The starting design is a nanobody (VHH) of 126 residues that sets its three complementarity-determining loops, CDR1 to CDR3, against a largely helical face of the flagellar protein FliT from a Gammaproteobacteria bacterium. All structures and binding outcomes here are computed, and none is measured.

Target sequence: MPRKLVPIMNQQEALSAAIKLTDEILEILEEGEFERVEELEAQRKIYIEQAFADSIEHVDRIRAEHLQSLNQQVVEKLNLFKESVILQQKRIRVASKAARAYLTNDSYPK

Starting binder: EVQLVESGGGLVQAGDSLRLSCTASGRISSSFTVAWFRQAPGKEREFVSVIILSIGRTDYADSVRGRFSISADSAKNTVYLQMNSLKPEDTAVYYCAVARDPEGDLLPDENFYSHWGQGTQVTVSS

The predicted pose of the binder on its target:
């Protein structure tokens, strides 16, 4: 359940709210504040459900295409973040191995 | 938050070409809809052209269709307005403006745009 009340909106209002939240998520990701994304994403999902709850024939195609493109940007930034965390964990393992080798008088890699 | 800087205006003769630039601050140019408007002395500001950066869709006012071309360079956060076959009637201050939530029916409406540049003067002499 989202932590905030999400108002019931018509399709146009819900689509605009989804676009706005997606833009905000992109800005937060660019600033590196990934921990804030989960709450906003949960809220955005509800707006998307409201925007497409009924017949899709009334959905503004231009705004839907725009949201889809923004969604692709969010996925790309999250994938880059995931890769960054994997590399950081690898670097920590390398540093730990070097420190252990130094303390045990093994050959210390430089 | 977003800031827009227009450049490339000047004095030219009828029939000449001129290229305007609009450079955005920040990193959200690919999520923007960018439009050019113009205002001649004593007249209302009018729509010239628009590009929806995320999907590459463009549109033009009838008075400039076929003579002006809007484009973007995402690497430079810059939108261009190529103005060919200029006429004295094109004399105006040209403004760029941005919005984040494109809506097809509202693209020509100046009230749809939230951020505006300072303007650049284009003067076309006979």
């Amino acid at each position: 359940m989202p932590r905030k009340l999400v108002p019931i909106m018509n399709q146009q209002e819900a689509l605009s709210a989804a676009i706005k939240l997606t833009d905000e998520i992109l800005e937060i990701l660019e600033e590196g504040e990934f921990e804030r994304v989960e709450e906003l994403e949960a809220q955005r999902k509800i707006y998307i459900e409201q925007a497409f709850a009924d017949s899709i024939e009334h959905v503004d195609r231009i705004r839907a295409e725009h949201l889809q493109s923004l969604n692709q940007q969010v996925v790309e930034k999250l994938n880059l973040f995931k890769e960054s965390v994997i590399l950081q964990q690898k670097r920590i393992r390398v540093a730990s191995k070097a420190a252990r080798a130094y303390l045990t008088n093994d050959s210390y890699p430089k | 938050e977003v800031q827009l800087v227009e450049s490339g205006g000047g004095l030219v003769q009828a029939g000449d070409s001129l290229r305007l630039s609009c450079t955005a601050s920040g990193r959200i140019s690919s999520s923007f809809t960018v439009a050019w408007f113009r205002q001649a002395p004593g007249k209302e500001r009018e729509f010239v052209s628009v590009i929806i950066l995320s999907i590459g869709r463009t549109d033009y006012a009838d008075s400039v269709r076929g003579r002006f071309s809007i484009s973007a360079d995402s690497a430079k956060n810059t939108v261009y307005l190529q103005m060919n076959s200029l006429k004295p009637e094109d004399t105006a201050v040209y403004y760029c403006a941005v919005a984040r939530d494109p809506e097809g029916d509202l693209l020509p409406d100046e009230n749809f745009y939230s951020h505006w540049g300072q303007g650049t003067q284009v003067t076309v002499s006979s």

Residues are numbered sequentially along each chain, without an antibody scheme. In CDR1, R27 forms a salt bridge with target E30, S30 hydrogen-bonds to target Q73, and S31 rests on target L70 with a backbone hydrogen bond to target H66. In CDR2, S54 hydrogen-bonds to the same histidine, while I55 and R57 lie against target E65 and I62, respectively. CDR3, from R100 to E103, meets target S16, D23, I62, R63 and H66. Every change below is made in the binder and compared with the running best, initially this design.

## Variant 1: tryptophan in CDR1

Where S31->W is made, the binder's predicted affinity slips. The small serine fits against target H66 and L70, whereas the tryptophan variant cannot be placed with confidence. The indole ring may be too bulky for this site.

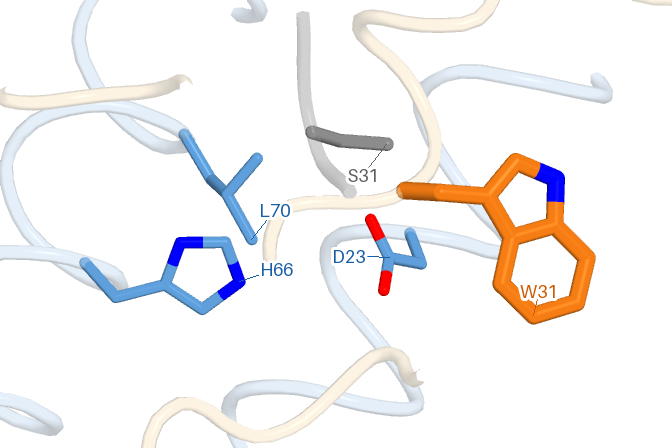
S31->W laid onto the earlier pose near target D23, H66 and L70, with the old side chain gray, the new one orange and target residues blue. Throughout, dashed lines are the polar contacts of just the one model drawn; the text follows the consensus of the predictions, so the two can differ.

## Variant 2: positions 27, 31 and 103

For the R27->N + S31->L + E103->W variant, binding probably deteriorates sharply. The changes remove the charges that pair with target E30 and R63 and enlarge the residue beside target L70. No reliable pose emerges, and their separate effects are unknown.

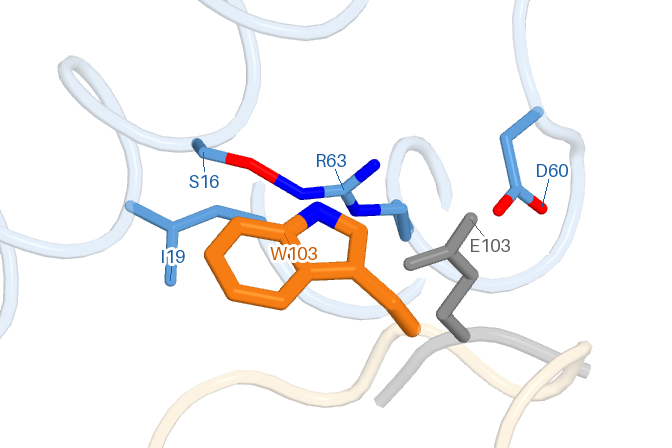
E103->W laid onto the earlier pose near target S16, I19, D60 and R63.

## Variant 3: positions 52, 55 and 101

I52->W + I55->K + D101->N is predicted to be strongly unfavorable for binding. Originally, I52 grazes target I62, I55 lies against target E65, and D101 bonds to target S16 and R63. Neutral asparagine cannot keep the salt bridge to that arginine, a plausible contribution, although the new binding geometry is uncertain.

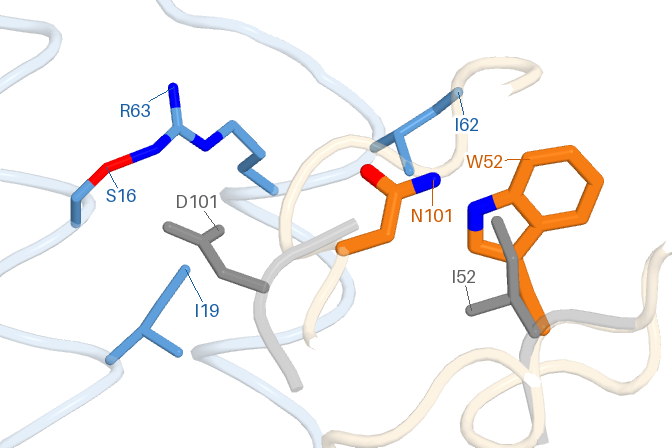
D101->N and I52->W laid onto the earlier pose near target S16, I19, I62 and R63.

## Variant 4: positions 27, 31 and 54

Where R27->F + S31->N + S54->A is made, modelled affinity falls. Phenylalanine lacks the charge that pairs with target E30, alanine lacks a hydroxyl for target H66, and asparagine needs more room beside target L70. Any of these could matter, and the pose is too doubtful to distinguish them.

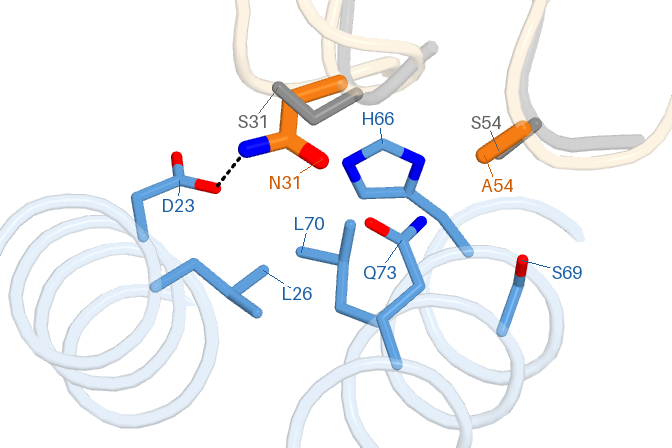
S31->N and S54->A with target D23, H66, S69, L70 and Q73.

## Variant 5: positions 27, 102 and 103

For the R27->K + P102->Y + E103->V variant, binding probably weakens. Lysine keeps a positive charge for target E30, but tyrosine replaces a compact proline lying on target I62 and H66, and valine cannot form a salt bridge with target R63. Crowding and lost attraction remain conjectures, since no dependable complex results.

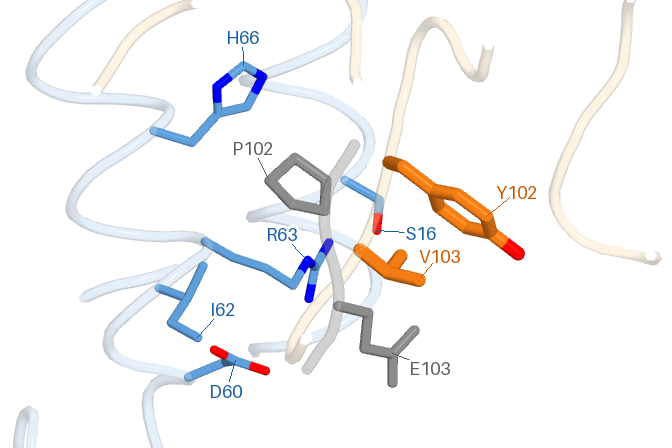
P102->Y and E103->V with target I62, R63 and H66.

## Variant 6: aspartate in CDR2

S54->D is expected to be highly unfavorable for binding. Serine hydrogen-bonds to target H66, while the aspartate variant has no well-defined placement. A carboxylate may be costly to strip of water here, or may be repelled by nearby target E65.

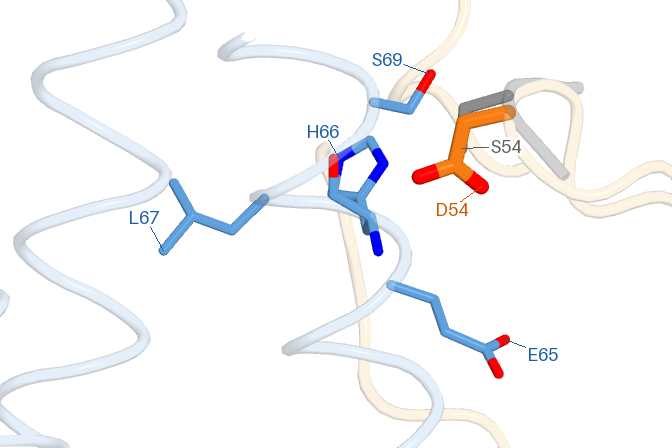
S54->D laid onto the earlier pose near target E65, H66, L67 and S69.

## Variant 7: glutamine in CDR2

Where I55->Q is made, computed affinity drops. Isoleucine leans on target E65, and with glutamine the pose becomes uncertain. Glutamate has a hydrocarbon stem, which may explain why a nonpolar neighbor suits it.

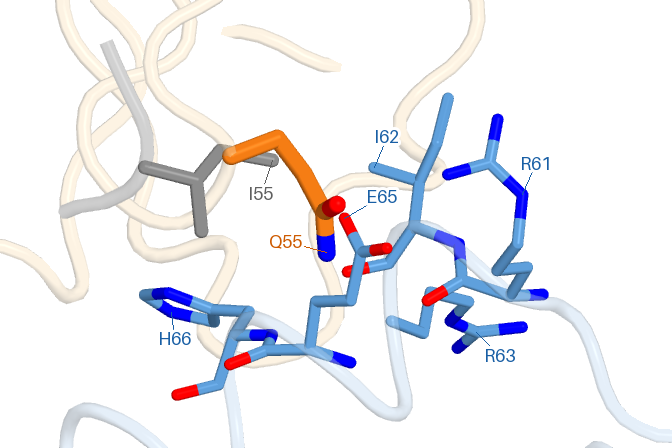
I55->Q laid onto the earlier pose near target I62, E65 and H66.

## Variant 8: glutamine in CDR3

For the L106->Q variant, binding probably improves greatly. Neither residue touches the target steadily, and the backbone hydrogen bond between binder S31 and target H66 is lost, so these contacts do not explain the gain. An indirect effect on loop shape is possible. The change is carried forward in the new running best.

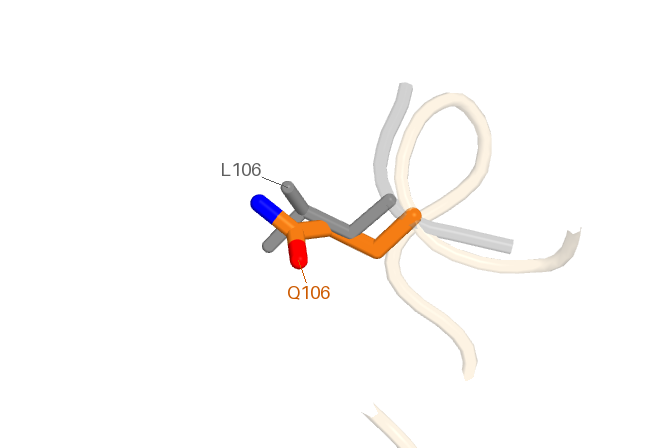
L106->Q, with no target residue close enough to be drawn.

## Variant 9: tyrosine in CDR2

S54->Y is predicted to be very unfavorable for binding. In the running best, S54 hydrogen-bonds to target H66 and also has a backbone hydrogen bond with target S69. Tyrosine yields no trustworthy pose. Together with the aspartate result, this suggests a confined site suited to a small, neutral residue.

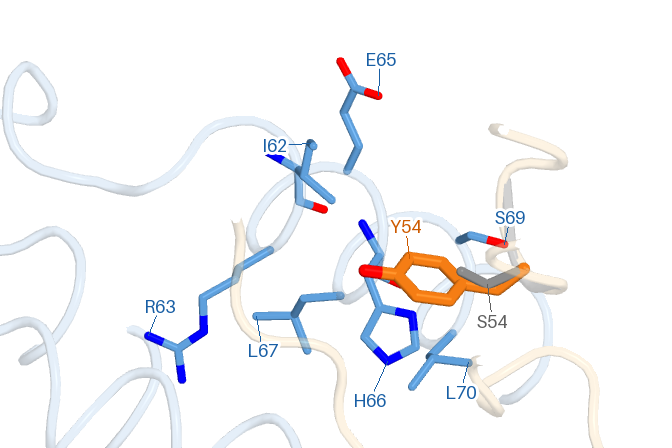
S54->Y laid onto the earlier pose near target E65, H66, S69 and L70.

## Variant 10: positions 27, 30 and 52

Where R27->K + S30->G + I52->L is made, predicted affinity falls steeply. Lysine only brushes target E30, where arginine sits closely, and glycine gives up the hydrogen bond to target Q73. Leucine keeps a faint contact with target I62 but loses that with H66. Several modest losses may add up.

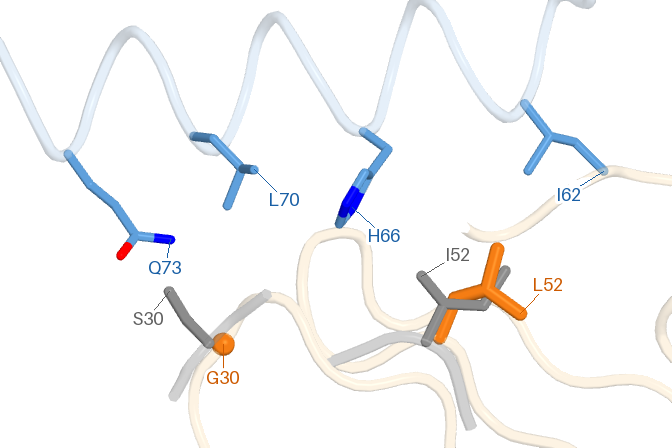
S30->G and I52->L with target I62, H66, L70 and Q73.

## Variant 11: serine in CDR3

For the G104->S variant, binding probably improves. Glycine scarcely reaches target D60 and I62, whereas serine hydrogen-bonds to D60, a loop residue, through both side chain and backbone, and settles against I62. A short hydroxyl side chain is a good donor to a carboxylate, which likely accounts for the gain. S104 joins Q106 in the running best.

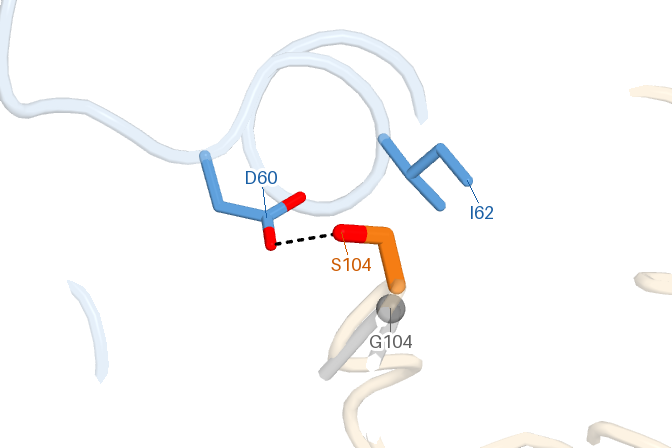
G104->S with target D60 and I62.

## Variant 12: a longer acid

D101->E is computed to be strongly unfavorable for binding. Both acids contact target I19, but only aspartate forms the salt bridge with target R63. The extra methylene apparently carries the same charge out of position.

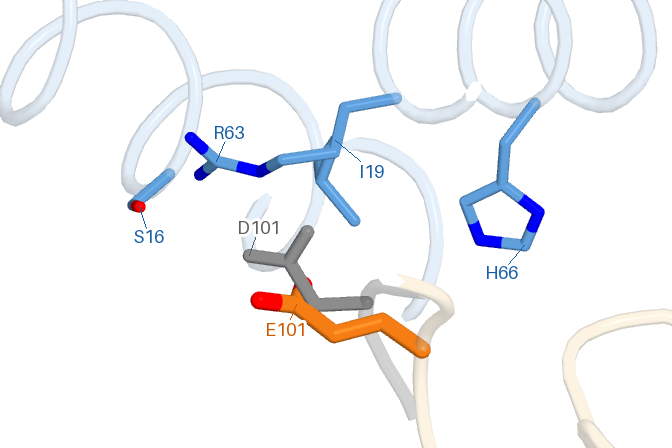
D101->E with target S16, I19, R63 and H66.

## Variant 13: alanine in CDR3

Where P102->A is made, predicted affinity is roughly preserved. Alanine keeps proline's contact with target H66 and loses that with target I62. Meanwhile, binder R100 and E103 gain packing against target D23 and D60, respectively, perhaps in compensation. The running best retains proline.

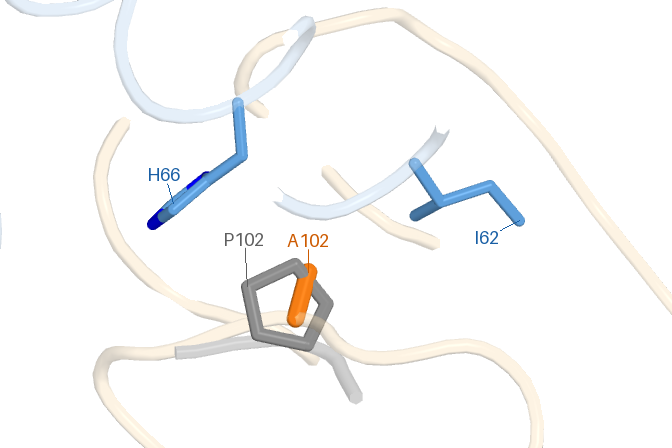
P102->A with target I62 and H66.

## Variant 14: positions 31, 52 and 57

For the S31->G + I52->L + R57->Y variant, binding probably deteriorates greatly. Glycine loosens the contact with target L70, and leucine only skims target I62, against which I52 now sits closely. Tyrosine maintains arginine's contact with I62. Binder S54 gains packing with target H66 and D101 a hydrogen bond to target S16, but these seem insufficient to offset the looser fit.

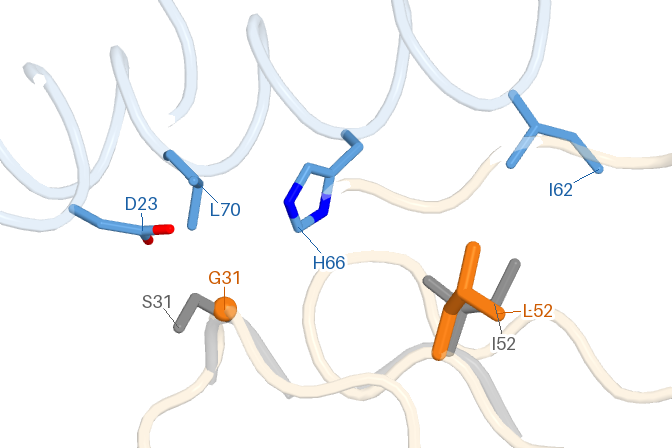
S31->G and I52->L with target D23, I62, H66 and L70.

## Variant 15: positions 102, 103 and 107

P102->W + E103->Q + L107->A is expected to be highly unfavorable for binding. Beforehand, P102 lies on target I62 and H66, E103 meets target R63, and L107 grazes target I62. The variant cannot be positioned reliably. As in variant 5, a large ring at 102 may crowd the helix, but neither case isolates it.

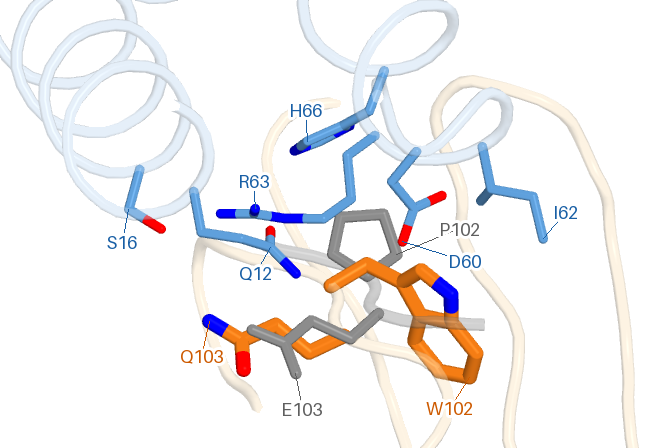
P102->W and E103->Q with target D60, I62, R63 and H66.

## Variant 16: positions 27, 30 and 54

Where R27->P + S30->Y + S54->T is made, modelled affinity drops sharply. R27 pairs with target E30, despite the like charge of target K77 nearby, and proline cannot do so. The larger residues at 30 and 54 may disturb hydrogen bonds to target Q73, H66 and S69, though no firm pose is available to confirm this.

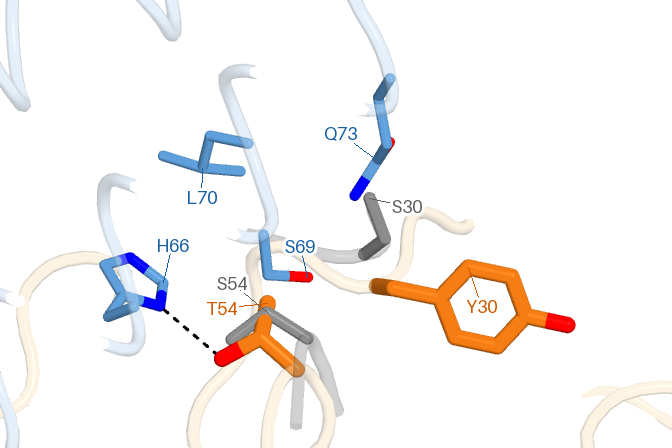
S54->T and S30->Y with target H66, S69, L70 and Q73.

## Variant 17: positions 32, 103 and 106

For the F32->L + E103->Y + Q106->K variant, binding probably strengthens. By this stage E103 lies against target R63 without its original salt bridge. Tyrosine keeps that contact and adds hydrogen bonds to target S16 and R63, its ring offering a broad surface to the arginine. Positions 32 and 106 have no steady target contact before or after, but could contribute indirectly. All three changes enter the running best.

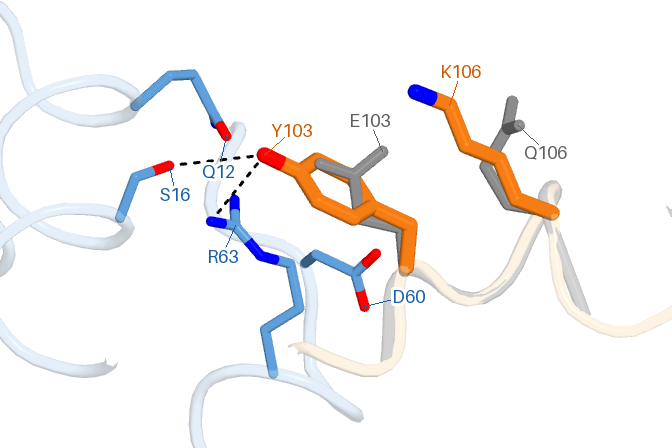
E103->Y and Q106->K, with target Q12, S16, D60 and R63 drawn.

## Variant 18: tryptophan at 103

Y103->W is predicted to be about neutral for binding. Tryptophan loses tyrosine's hydrogen bonds, stays against target R63 and reaches target Q12. Either the added packing compensates or those bonds contribute little. The running best keeps tyrosine.

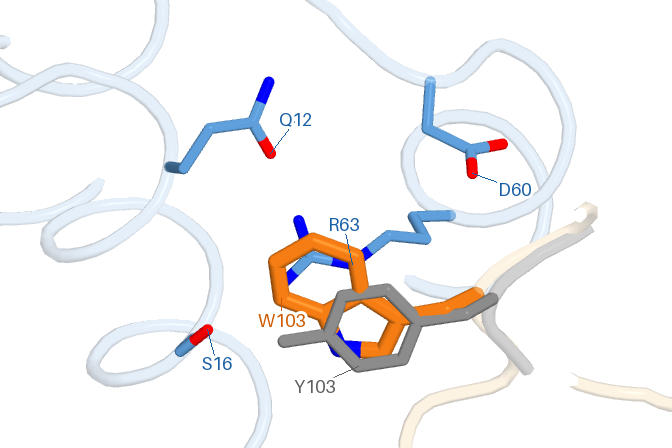
Y103->W with target Q12, S16, D60 and R63.

## Variant 19: histidine at 103

Where Y103->H is made, computed affinity is essentially preserved. Histidine retains only the packing against target R63, suggesting that the hydrogen bonds are dispensable and that rings of several sizes serve similarly. Tyrosine again stays.

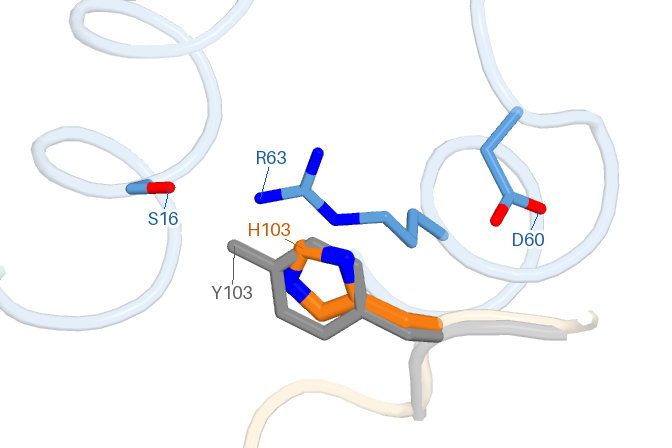
Y103->H with target S16, D60 and R63.

## The resulting design and the target's preferences

The best design overall is variant 17, which differs from the start by F32->L + E103->Y + G104->S + L106->K. It is predicted to bind far better than the starting design, with moderate confidence in the modelled interface.

Final binder: EVQLVESGGGLVQAGDSLRLSCTASGRISSSLTVAWFRQAPGKEREFVSVIILSIGRTDYADSVRGRFSISADSAKNTVYLQMNSLKPEDTAVYYCAVARDPYSDKLPDENFYSHWGQGTQVTVSS

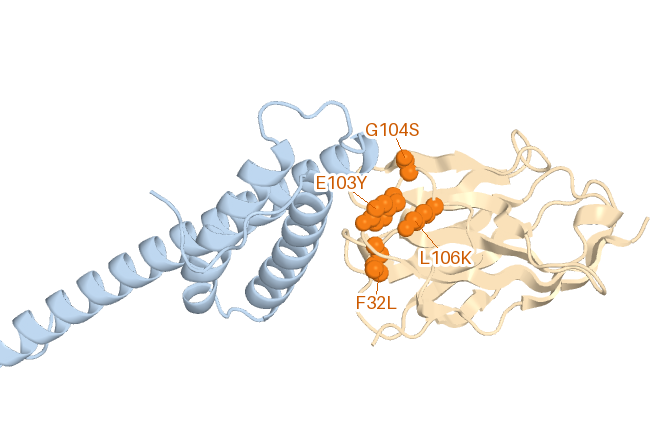
The final complex, with the target pale blue, the binder pale orange and the side chains that differ from the start as orange spheres.

The predictions favor a binder that fits compact side chains along the target helix running through I62, R63, H66, L70 and Q73. In CDR3, they favor aspartate at 101 to pair with target R63 and serine at 104 to bond with target D60. Proline or alanine serves at 102, and tyrosine, tryptophan or histidine at 103. Position 106 matters without steady contact: glutamine is much preferred to leucine, while lysine appears only in combination with other changes.

In the other loops, the predictions favor serine at 54 beside target H66 and S69, isoleucine at 55 against target E65, and serine at 31 against target L70. Combined changes give less direct support to arginine at 27 for target E30, serine at 30 for target Q73, and isoleucine at 52 for target I62. The predictions argue against bulky rings at 31, 54 and possibly 102, aspartate at 54, glutamine at 55, and even the conservative lengthening of the acid at 101.